# Fitting a minibinder to a PqqD family protein

The binder covers a broad surface on a PqqD family protein from Sphingobacterium: a hydrophobic groove between helices, an acidic rim, exposed strands and a protruding loop carrying methionine and phenylalanine.

Target sequence: MRLRKDLEVRQVGEDYVIIEPDQGMMDFSKVYTLNETAAWLWNSLKNTDFTVDDVVKLLMEEYELSDNDHKTVEADAENLIAIFKKNNLLAED

Starting minibinder, 79 residues: SPSRSRRRSRAEYERLFRSGNYFSGAYEEEGESEGERELRRVARMMNEELRRYEGSEEYEEELERLLRMALRMRRRAAQ

In silico complex, binder last:
């Protein structure tokens, strides 16, 4: 799966924001926000073809998590991907 | 990587990721409130304002300004 190439995460003060670029058309009432961890994941996965396991590997490498956490982290990664799908942030195959 | 001195703590993972507070902007299932109508009206005005800067060197600065306004208004509407 891939993130949409036409989307950017912008830092606005302490917030990380996604807004769809459009030729002068944007919906400022439907701005999406990310915390610093989700923004970091976005930038790490951008321009890659990734799987749930790739997200798990990134999280396990970045955070002090043990093998006992693997099923939990996998569920967390699946939930993040589900949220991204629901909000049309993933590219079509 | 040799450039990394340590991984981030488990407590940070729990706070920043497991909490579920990493993303905002999911669709609403209920009808539109008065505050949401005001946001949509102002959002159209913001888009018109941004179009005045289309192709200018000030476009990115104006976009950031409007995004800050939209975020402040969304926080107020959520109260």
């Amino acid at each position: 799966m891939r993130l949409r190439k036409d989307l950017e995460v912008r830092q606005v003060g302490e917030d990380y924001v996604i807004i769809e670029p459009d030729q002068g058309m944007m919906d400022f009432s439907k701005v999406y926000t990310l915390n610093e961890t989700a923004a970091w994941l976005w930038n790490s996965l951008k321009n890659t073809d990734f799987t749930v396991d790739d997200v798990v590997k990134l999280l396990m490498e970045e955070y002090e998590l043990s093998d006992n956490d693997h099923k939990t982290v996998e569920a967390d990664a699946e939930n993040l991907i589900a949220i991204f799908k629901k909000n049309n942030l993933l590219a079509e195959d | 990587s040799p450039s990394r001195s340590r991984r981030r703590s488990r407590a940070e993972y729990e706070r920043l990721f497991r909490s579920g507070n990493y993303f905002s902007g999911a669709y609403e299932e209920e009808g539109e409130s008065e505050g949401e109508r005001e946001l949509r009206r102002v959002a159209r005005m913001m888009n018109e304002e941004l179009r005045r800067y289309e192709g200018s060197e000030e476009y990115e600065e104006e976009l950031e300004r409007l995004l800050r306004m939209a975020l402040r208004m969304r926080r107020r509407a959520a109260q």

Every structure and outcome here is a model's prediction, untested by experiment. Residues written like F28 belong to the target, while binder residues are given by position. Each mutant is compared with the parent sequence, the best design so far, and its swaps are kept only if it becomes the new parent.

## The acidic rim and the strands

What follows from S to F at position 9, L to N at 39, M to A at 46 and R to I at 74? The serine grazes Y63, the leucine has no steady contact, the methionine touches F28 and the arginine hydrogen-bonds to V31's backbone.

Prediction: Computed binding goes down. Phenylalanine meets Y63, but the pose shifts and the V31 bond disappears, which may outweigh that gain.

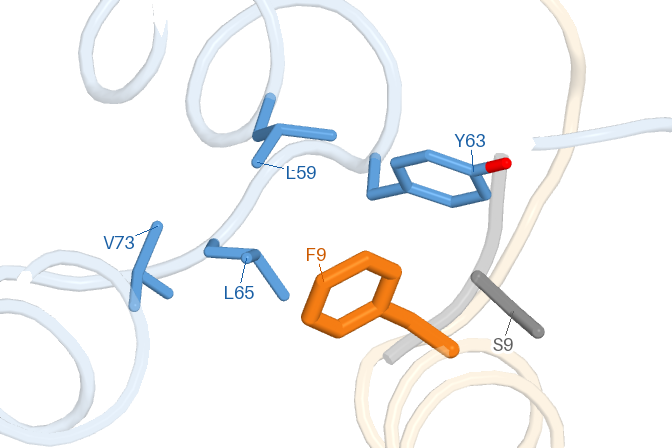
S to F at position 9 near Y63 and L65, with the old binder overlaid on the new pose, old side chain gray, new orange and target residues blue. These views use one predicted model apiece and draw its polar contacts as dashes; the description keeps to bonds found in a majority of the models.

What about R to E at position 8, R to Q at 18, Y to N at 22 and R to L at 75? The arginines form salt bridges with E36, D76 and D15, and the tyrosine lies against A38, L80 and I83.

Prediction: Predicted affinity falls. The binder cannot be placed reliably, plausibly because three charge pairs and an aromatic anchor go at once.

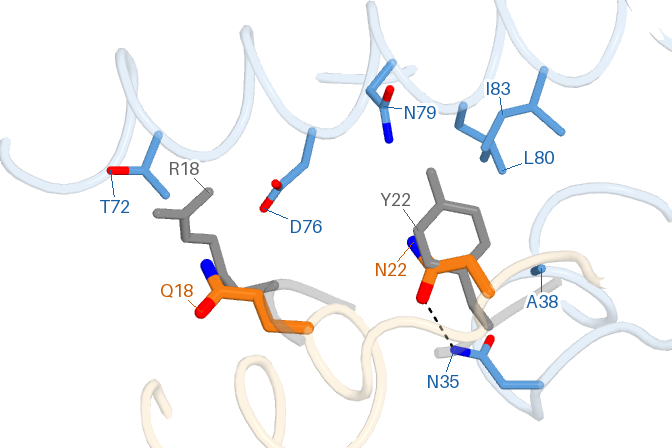
Y to N at position 22 and R to Q at 18, with D76, L80 and I83.

How do E to N at position 12 and G to L at 25 fare? The glutamate brushes Y63, and the glycine skims V31 and Y32.

Prediction: The pair is predicted to be damaging. Leucine reaches Y32, but bonds to E62, L80 and V31 vanish elsewhere. The binder loop may need glycine's flexibility.

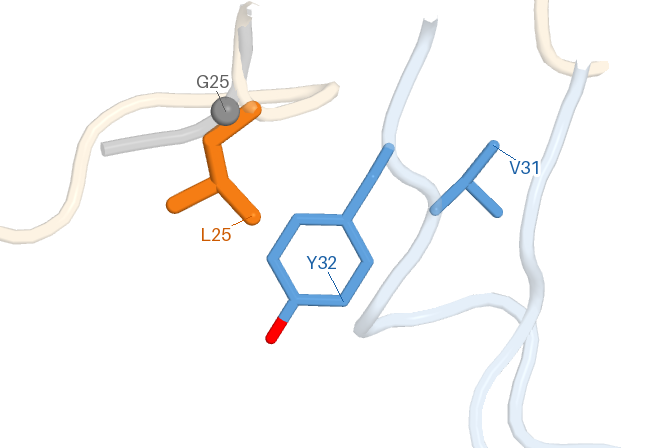
G to L at position 25, beside V31 and Y32.

What comes of R to L at position 8, A to P at 26, E to R at 64 and A to Y at 70? Position 8 pairs with E36, 26 grazes N87, 64 brushes Q11 and V12, and 70 touches F28.

Prediction: Predicted affinity rises, and this mutant becomes the parent sequence. Leucine keeps the backbone bonds to E62 and E64, proline meets K30 and Y32, and tyrosine spans F28 and V31. Added nonpolar contact probably helps, though no swap is isolated.

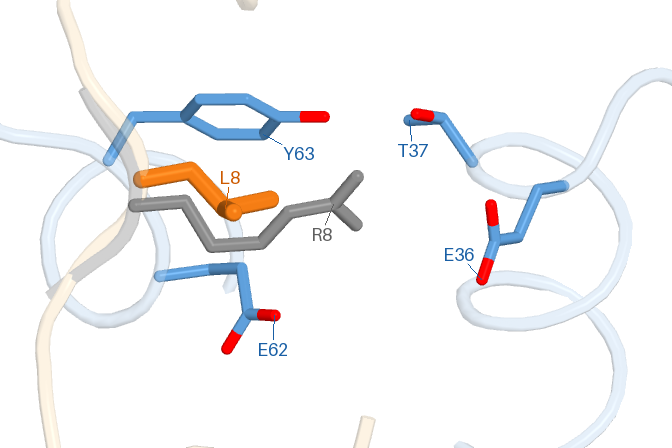
R to L at position 8, near E36, E62 and Y63.

What happens with R to M at position 7, L to Q at 8, N to H at 21 and L to F at 71? The arginine bonds to the backbone of M60, E61 and Y63. Position 8 touches Y63, 21 grazes N35, and 71 covers V12, D15 and V17.

Prediction: Predicted binding is weaker. Phenylalanine adds contact with T33, but methionine cannot replace arginine's hydrogen bonds, a likely cost.

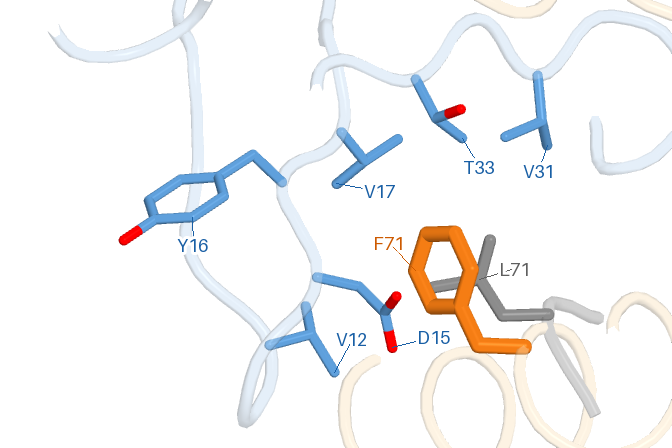
L to F at position 71, with V12, D15, V17 and T33.

## The groove and its neighboring strand

What results from R to K at position 18, F to E at 23, P to A at 26 and L to I at 71? The arginine pairs with D76, the phenylalanine nestles among Y32, I83 and L89, the proline touches K30 and Y32, and the leucine covers V12 and V17.

Prediction: Computed binding is about level, so the parent stays. Lysine retains the salt bridge. Glutamate gives up the hydrophobic contacts but hydrogen-bonds to T33, and rearranged backbone pairing may compensate.

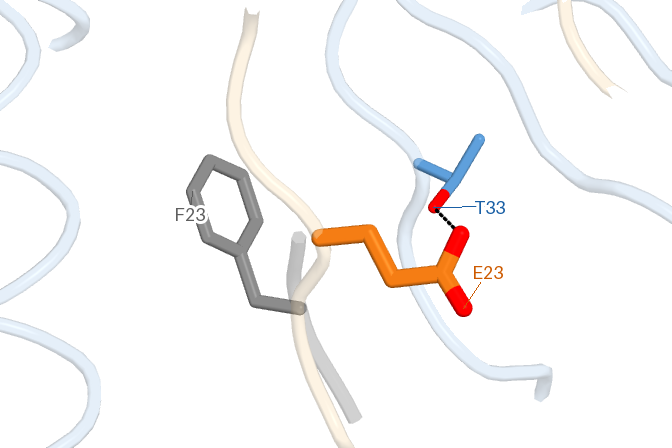
F to E at position 23 beside T33, with the old binder overlaid on the new pose.

How about L to E at position 16, F to M at 17, S to T at 33 and R to Q at 74? The leucine's backbone bonds to N35, and the phenylalanine touches L41, L59, D76 and L80. The serine has no steady partner, while the arginine bonds to V31.

Prediction: Computed binding goes up, and all four swaps enter the parent sequence. Glutamate hydrogen-bonds to N35 and T37 at the start of a target helix, where negative charge is often welcome. Methionine touches only D76. Which swap matters is unresolved.

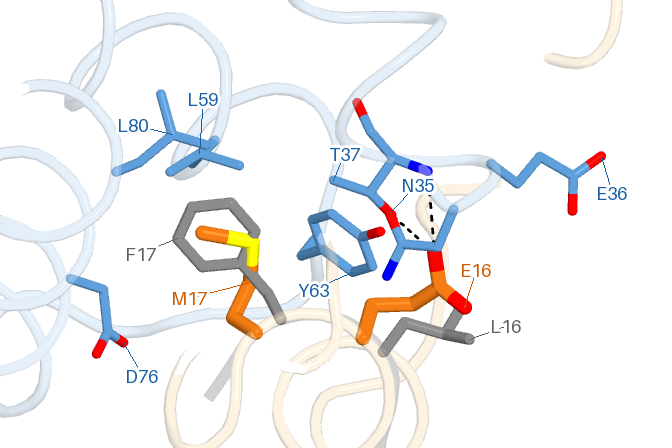
F to M at position 17 and L to E at 16, with N35, T37 and D76.

What do S to R at position 24 and E to M at 32 do? The serine pairs backbone to backbone with T33, and the glutamate makes no lasting contact.

Prediction: Both are predicted to be tolerated, without displacing the parent. The T33 bond persists, presumably because it needs no particular side chain.

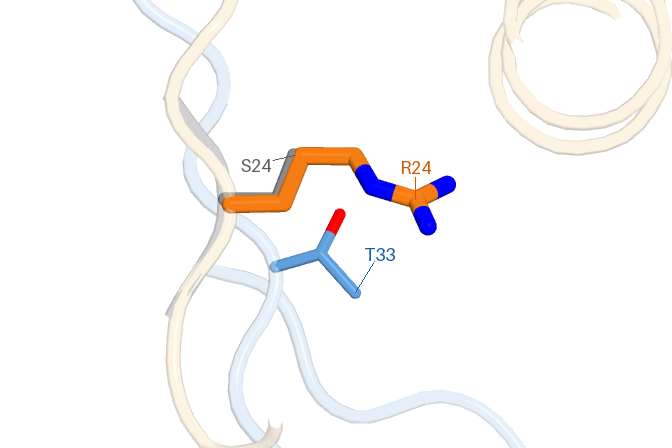
S to R at position 24, beside T33.

What follows from M to Y at position 17, Y to S at 22, F to Q at 23 and R to Y at 51? The methionine touches D76, the two aromatic rings flank I83, and the arginine grazes M25.

Prediction: Predicted affinity falls sharply. The new tyrosines reach the groove and M25, but positions 22 and 23 lose all steady contact. Removing both neighboring anchors is the likely cause.

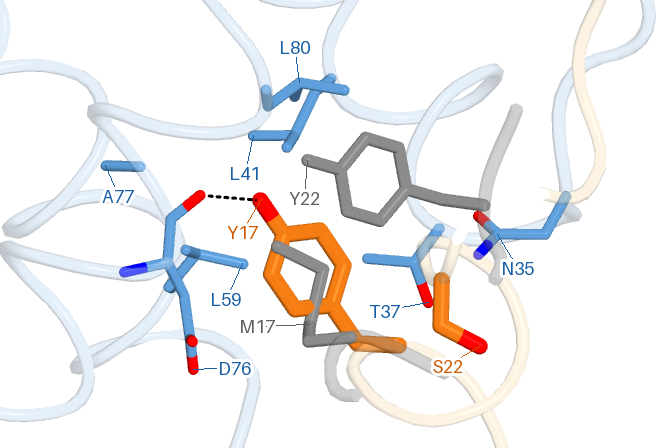
M to Y at position 17 and Y to S at 22, with N35, L59, D76 and L80.

What if S to R at position 24 comes with Y to P at 27? The serine pairs with T33, and the tyrosine has no steady contact.

Prediction: Predicted binding is stronger, making this the parent sequence. Proline also stays off the target, yet the glutamate at 28 gains a salt bridge to K86 and position 22 meets A38. Since the arginine made little difference earlier, proline probably helps by shaping the loop.

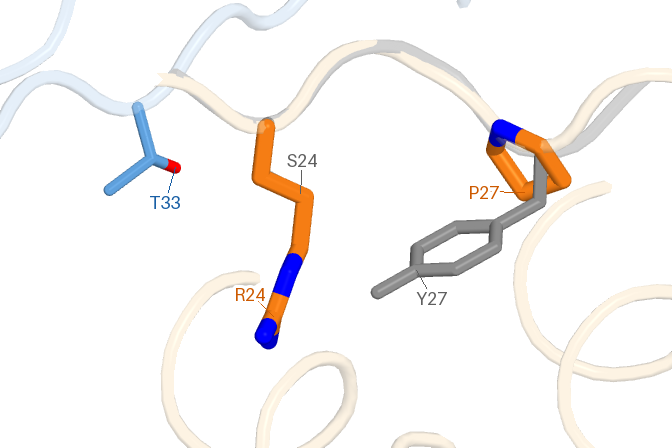
S to R at position 24 and Y to P at 27, with T33.

How do R to S at position 4, M to I at 17, R to Q at 24 and Q to R at 74 fare? Position 4 grazes E62, 17 sits loosely in the groove, and 24 and 74 bond to T33.

Prediction: Computed binding goes down. Isoleucine makes fuller groove contact and arginine bonds to V31, but position 16 loses its backbone bond to N35. The branched side chain may disturb its neighbors.

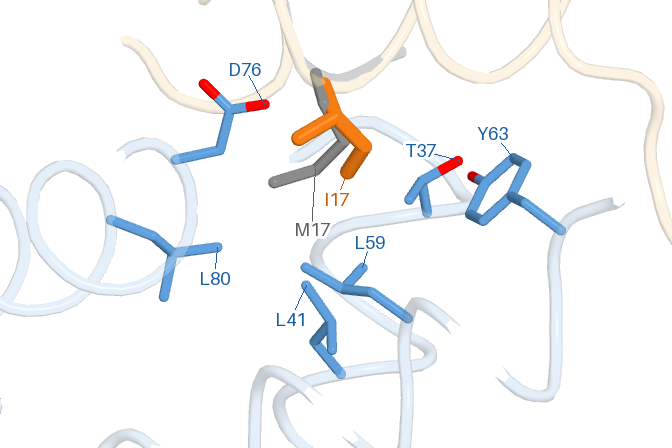
M to I at position 17, among T37, L59, Y63 and D76.

## The protruding loop and its surroundings

What comes of P to D at position 26 and R to Y at 64? The proline rests along S29 through Y32, and the arginine bonds to Q11's backbone.

Prediction: This pair is predicted to be damaging. Tyrosine finds R10 and V12, but aspartate makes no steady contact and the K86 bridge goes. A charged group probably suits proline's niche poorly.

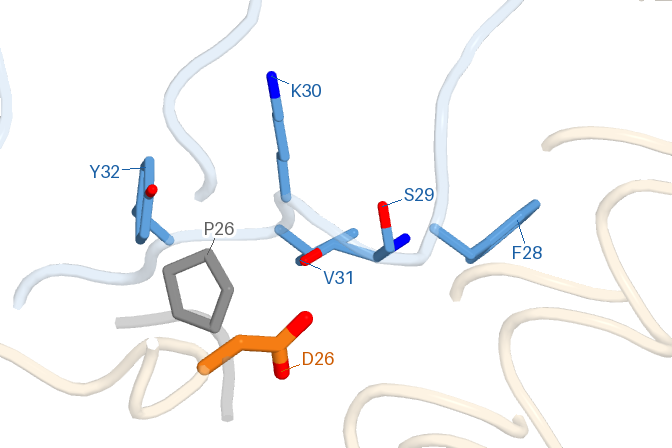
P to D at position 26, with F28 through Y32.

What about E to S at position 16 and L to Y at 66? The glutamate bonds to N35 and T37, and the leucine touches F28.

Prediction: Predicted affinity holds steady, and the parent remains. Serine still bonds to T37 and tyrosine still meets F28, apparently preserving both roles.

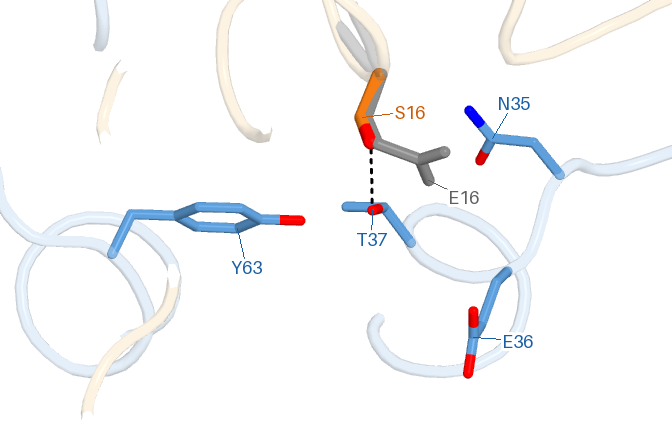
E to S at position 16, near N35 and T37.

And R to Y at position 4 with L to D at 66? The arginine brushes E62, and the leucine lies against F28.

Prediction: Predicted binding is weaker. Tyrosine finds no partner, while aspartate sits against F28, where shielding a charge from water is probably costly.

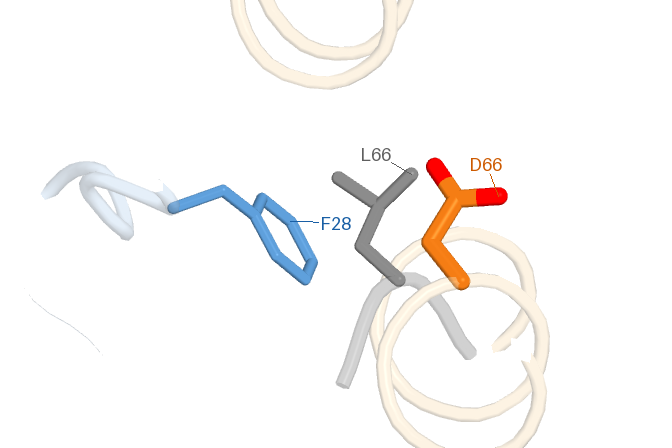
L to D at position 66, beside F28.

## Across the rim and groove

What results from L to R at position 8, E to D at 12, E to L at 16 and R to Q at 24? Positions 8 and 12 touch Y63, 16 bonds to N35 and T37, and 24 pairs with T33.

Prediction: Computed binding hardly moves, leaving the parent in place. The bonds from these positions' backbones survive, and a restored E36 salt bridge may offset the lost T37 bonds.

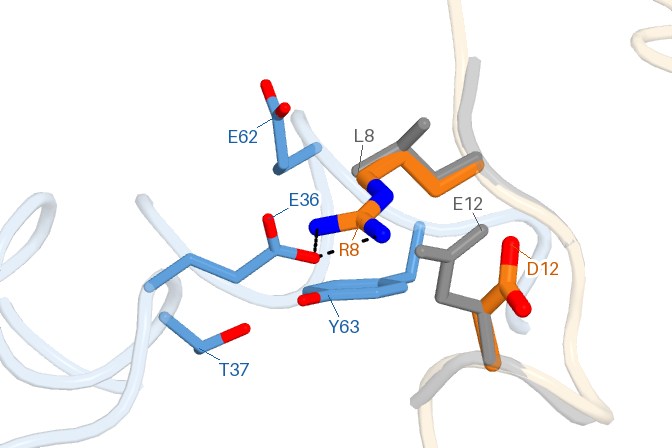
L to R at position 8 and E to D at 12, with E36 and Y63.

What happens with R to F at position 7, Y to F at 13, M to E at 46 and L to Y at 63? The arginine bonds to the rim's backbone and the tyrosine to D76, while the other two touch F28.

Prediction: Predicted affinity falls. Neither phenylalanine can make those hydrogen bonds, and glutamate brings charge against F28. Any of these could contribute.

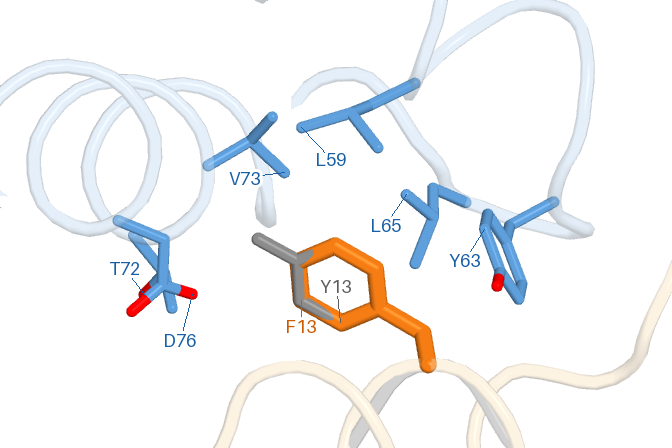
Y to F at position 13, among L59, Y63, V73 and D76.

How do L to W at position 8, E to S at 16, E to I at 54 and L to D at 71 fare? The first three touch Y63, T37 and M25 respectively, and position 71 covers V12, D15 and V17.

Prediction: The combination is predicted to be damaging. Tryptophan and serine keep their main partners, but isoleucine leaves M25. Aspartate loses V17 and lies near D15, suggesting charge repulsion.

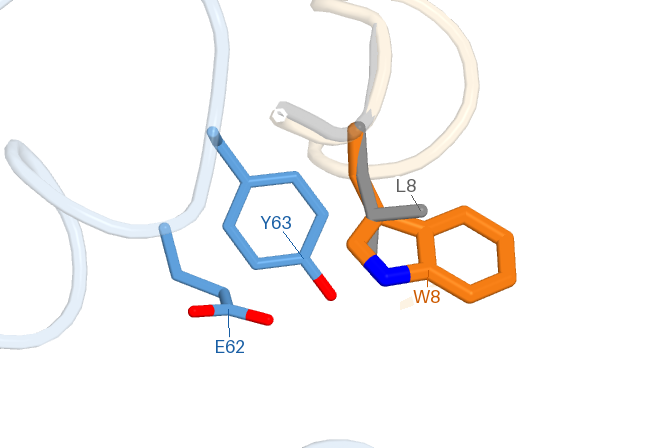
L to W at position 8, beside E62 and Y63.

What follows from L to R at position 8, F to L at 23, R to Y at 24 and P to E at 26? Position 8 touches Y63, 23 sits among Y32, I83 and F84, 24 pairs with T33, and 26 lines S29 through Y32.

Prediction: Computed binding goes down steeply. Leucine keeps most of phenylalanine's contacts, but glutamate abandons proline's site and the K86 bridge breaks. A disrupted binder loop is plausible, though the contacts do not fully explain so large a drop.

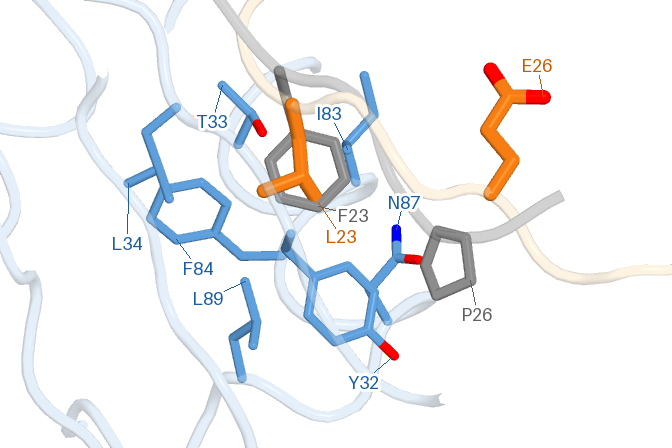
F to L at position 23 and P to E at 26, with Y32, I83, F84 and N87.

What about R to I at position 10, E to Q at 12, E to D at 16 and R to E at 75? The arginines pair with D69 and D15, position 12 touches Y63, and 16 bonds to N35 and T37.

Prediction: These swaps are predicted to be tolerated, and the parent stands. Both salt bridges go, while aspartate bonds to T37 and Y63. Those bridges may contribute little.

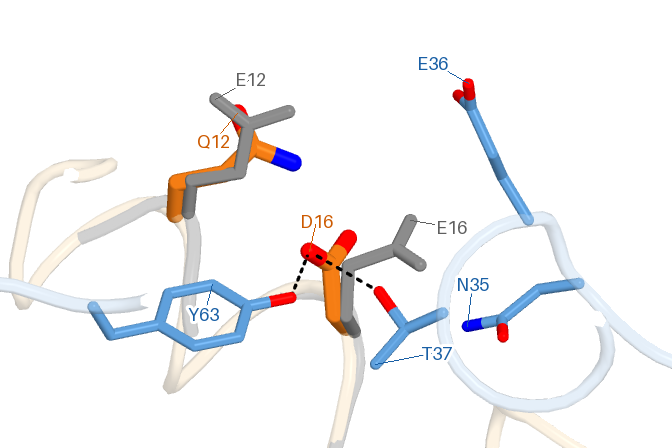
E to D at position 16 and E to Q at 12, with N35, T37 and Y63.

## The whole interface

The best design is the mutant that introduced proline at position 27, and its predicted binding is far stronger than the starting design's. It carries L at 8, E at 16, M at 17, R at 24, P at 26 and 27, T at 33, R at 64, Y at 70 and Q at 74.

Final sequence: SPSRSRRLSRAEYEREMRSGNYFRGPPEEEGETEGERELRRVARMMNEELRRYEGSEEYEEELRRLLRMYLRMQRRAAQ

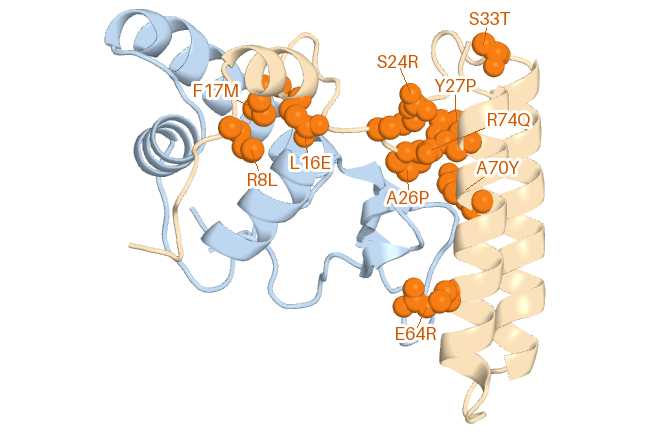
The final complex, with the target pale blue, the binder pale orange and side chains that differ from the start as orange spheres.

Because swaps come in groups, preferences at single positions are inferences. The predictions favor a binder loop that pairs its backbone with T33 and N35, with tyrosine at 22, phenylalanine at 23 and prolines at 26 and 27, although one rearranged loop manages with glutamate at 23 and alanine at 26. They also favor hydrogen-bond donors at 7 and 13, hydrophobic or aromatic side chains around F28 at 46, 66 and 70, and an aliphatic one at 71. Positions 16 and 24 accept variety. The predictions disfavor acidic residues at 26, 46, 66 and 71, and especially the loss of both aromatic rings at 22 and 23.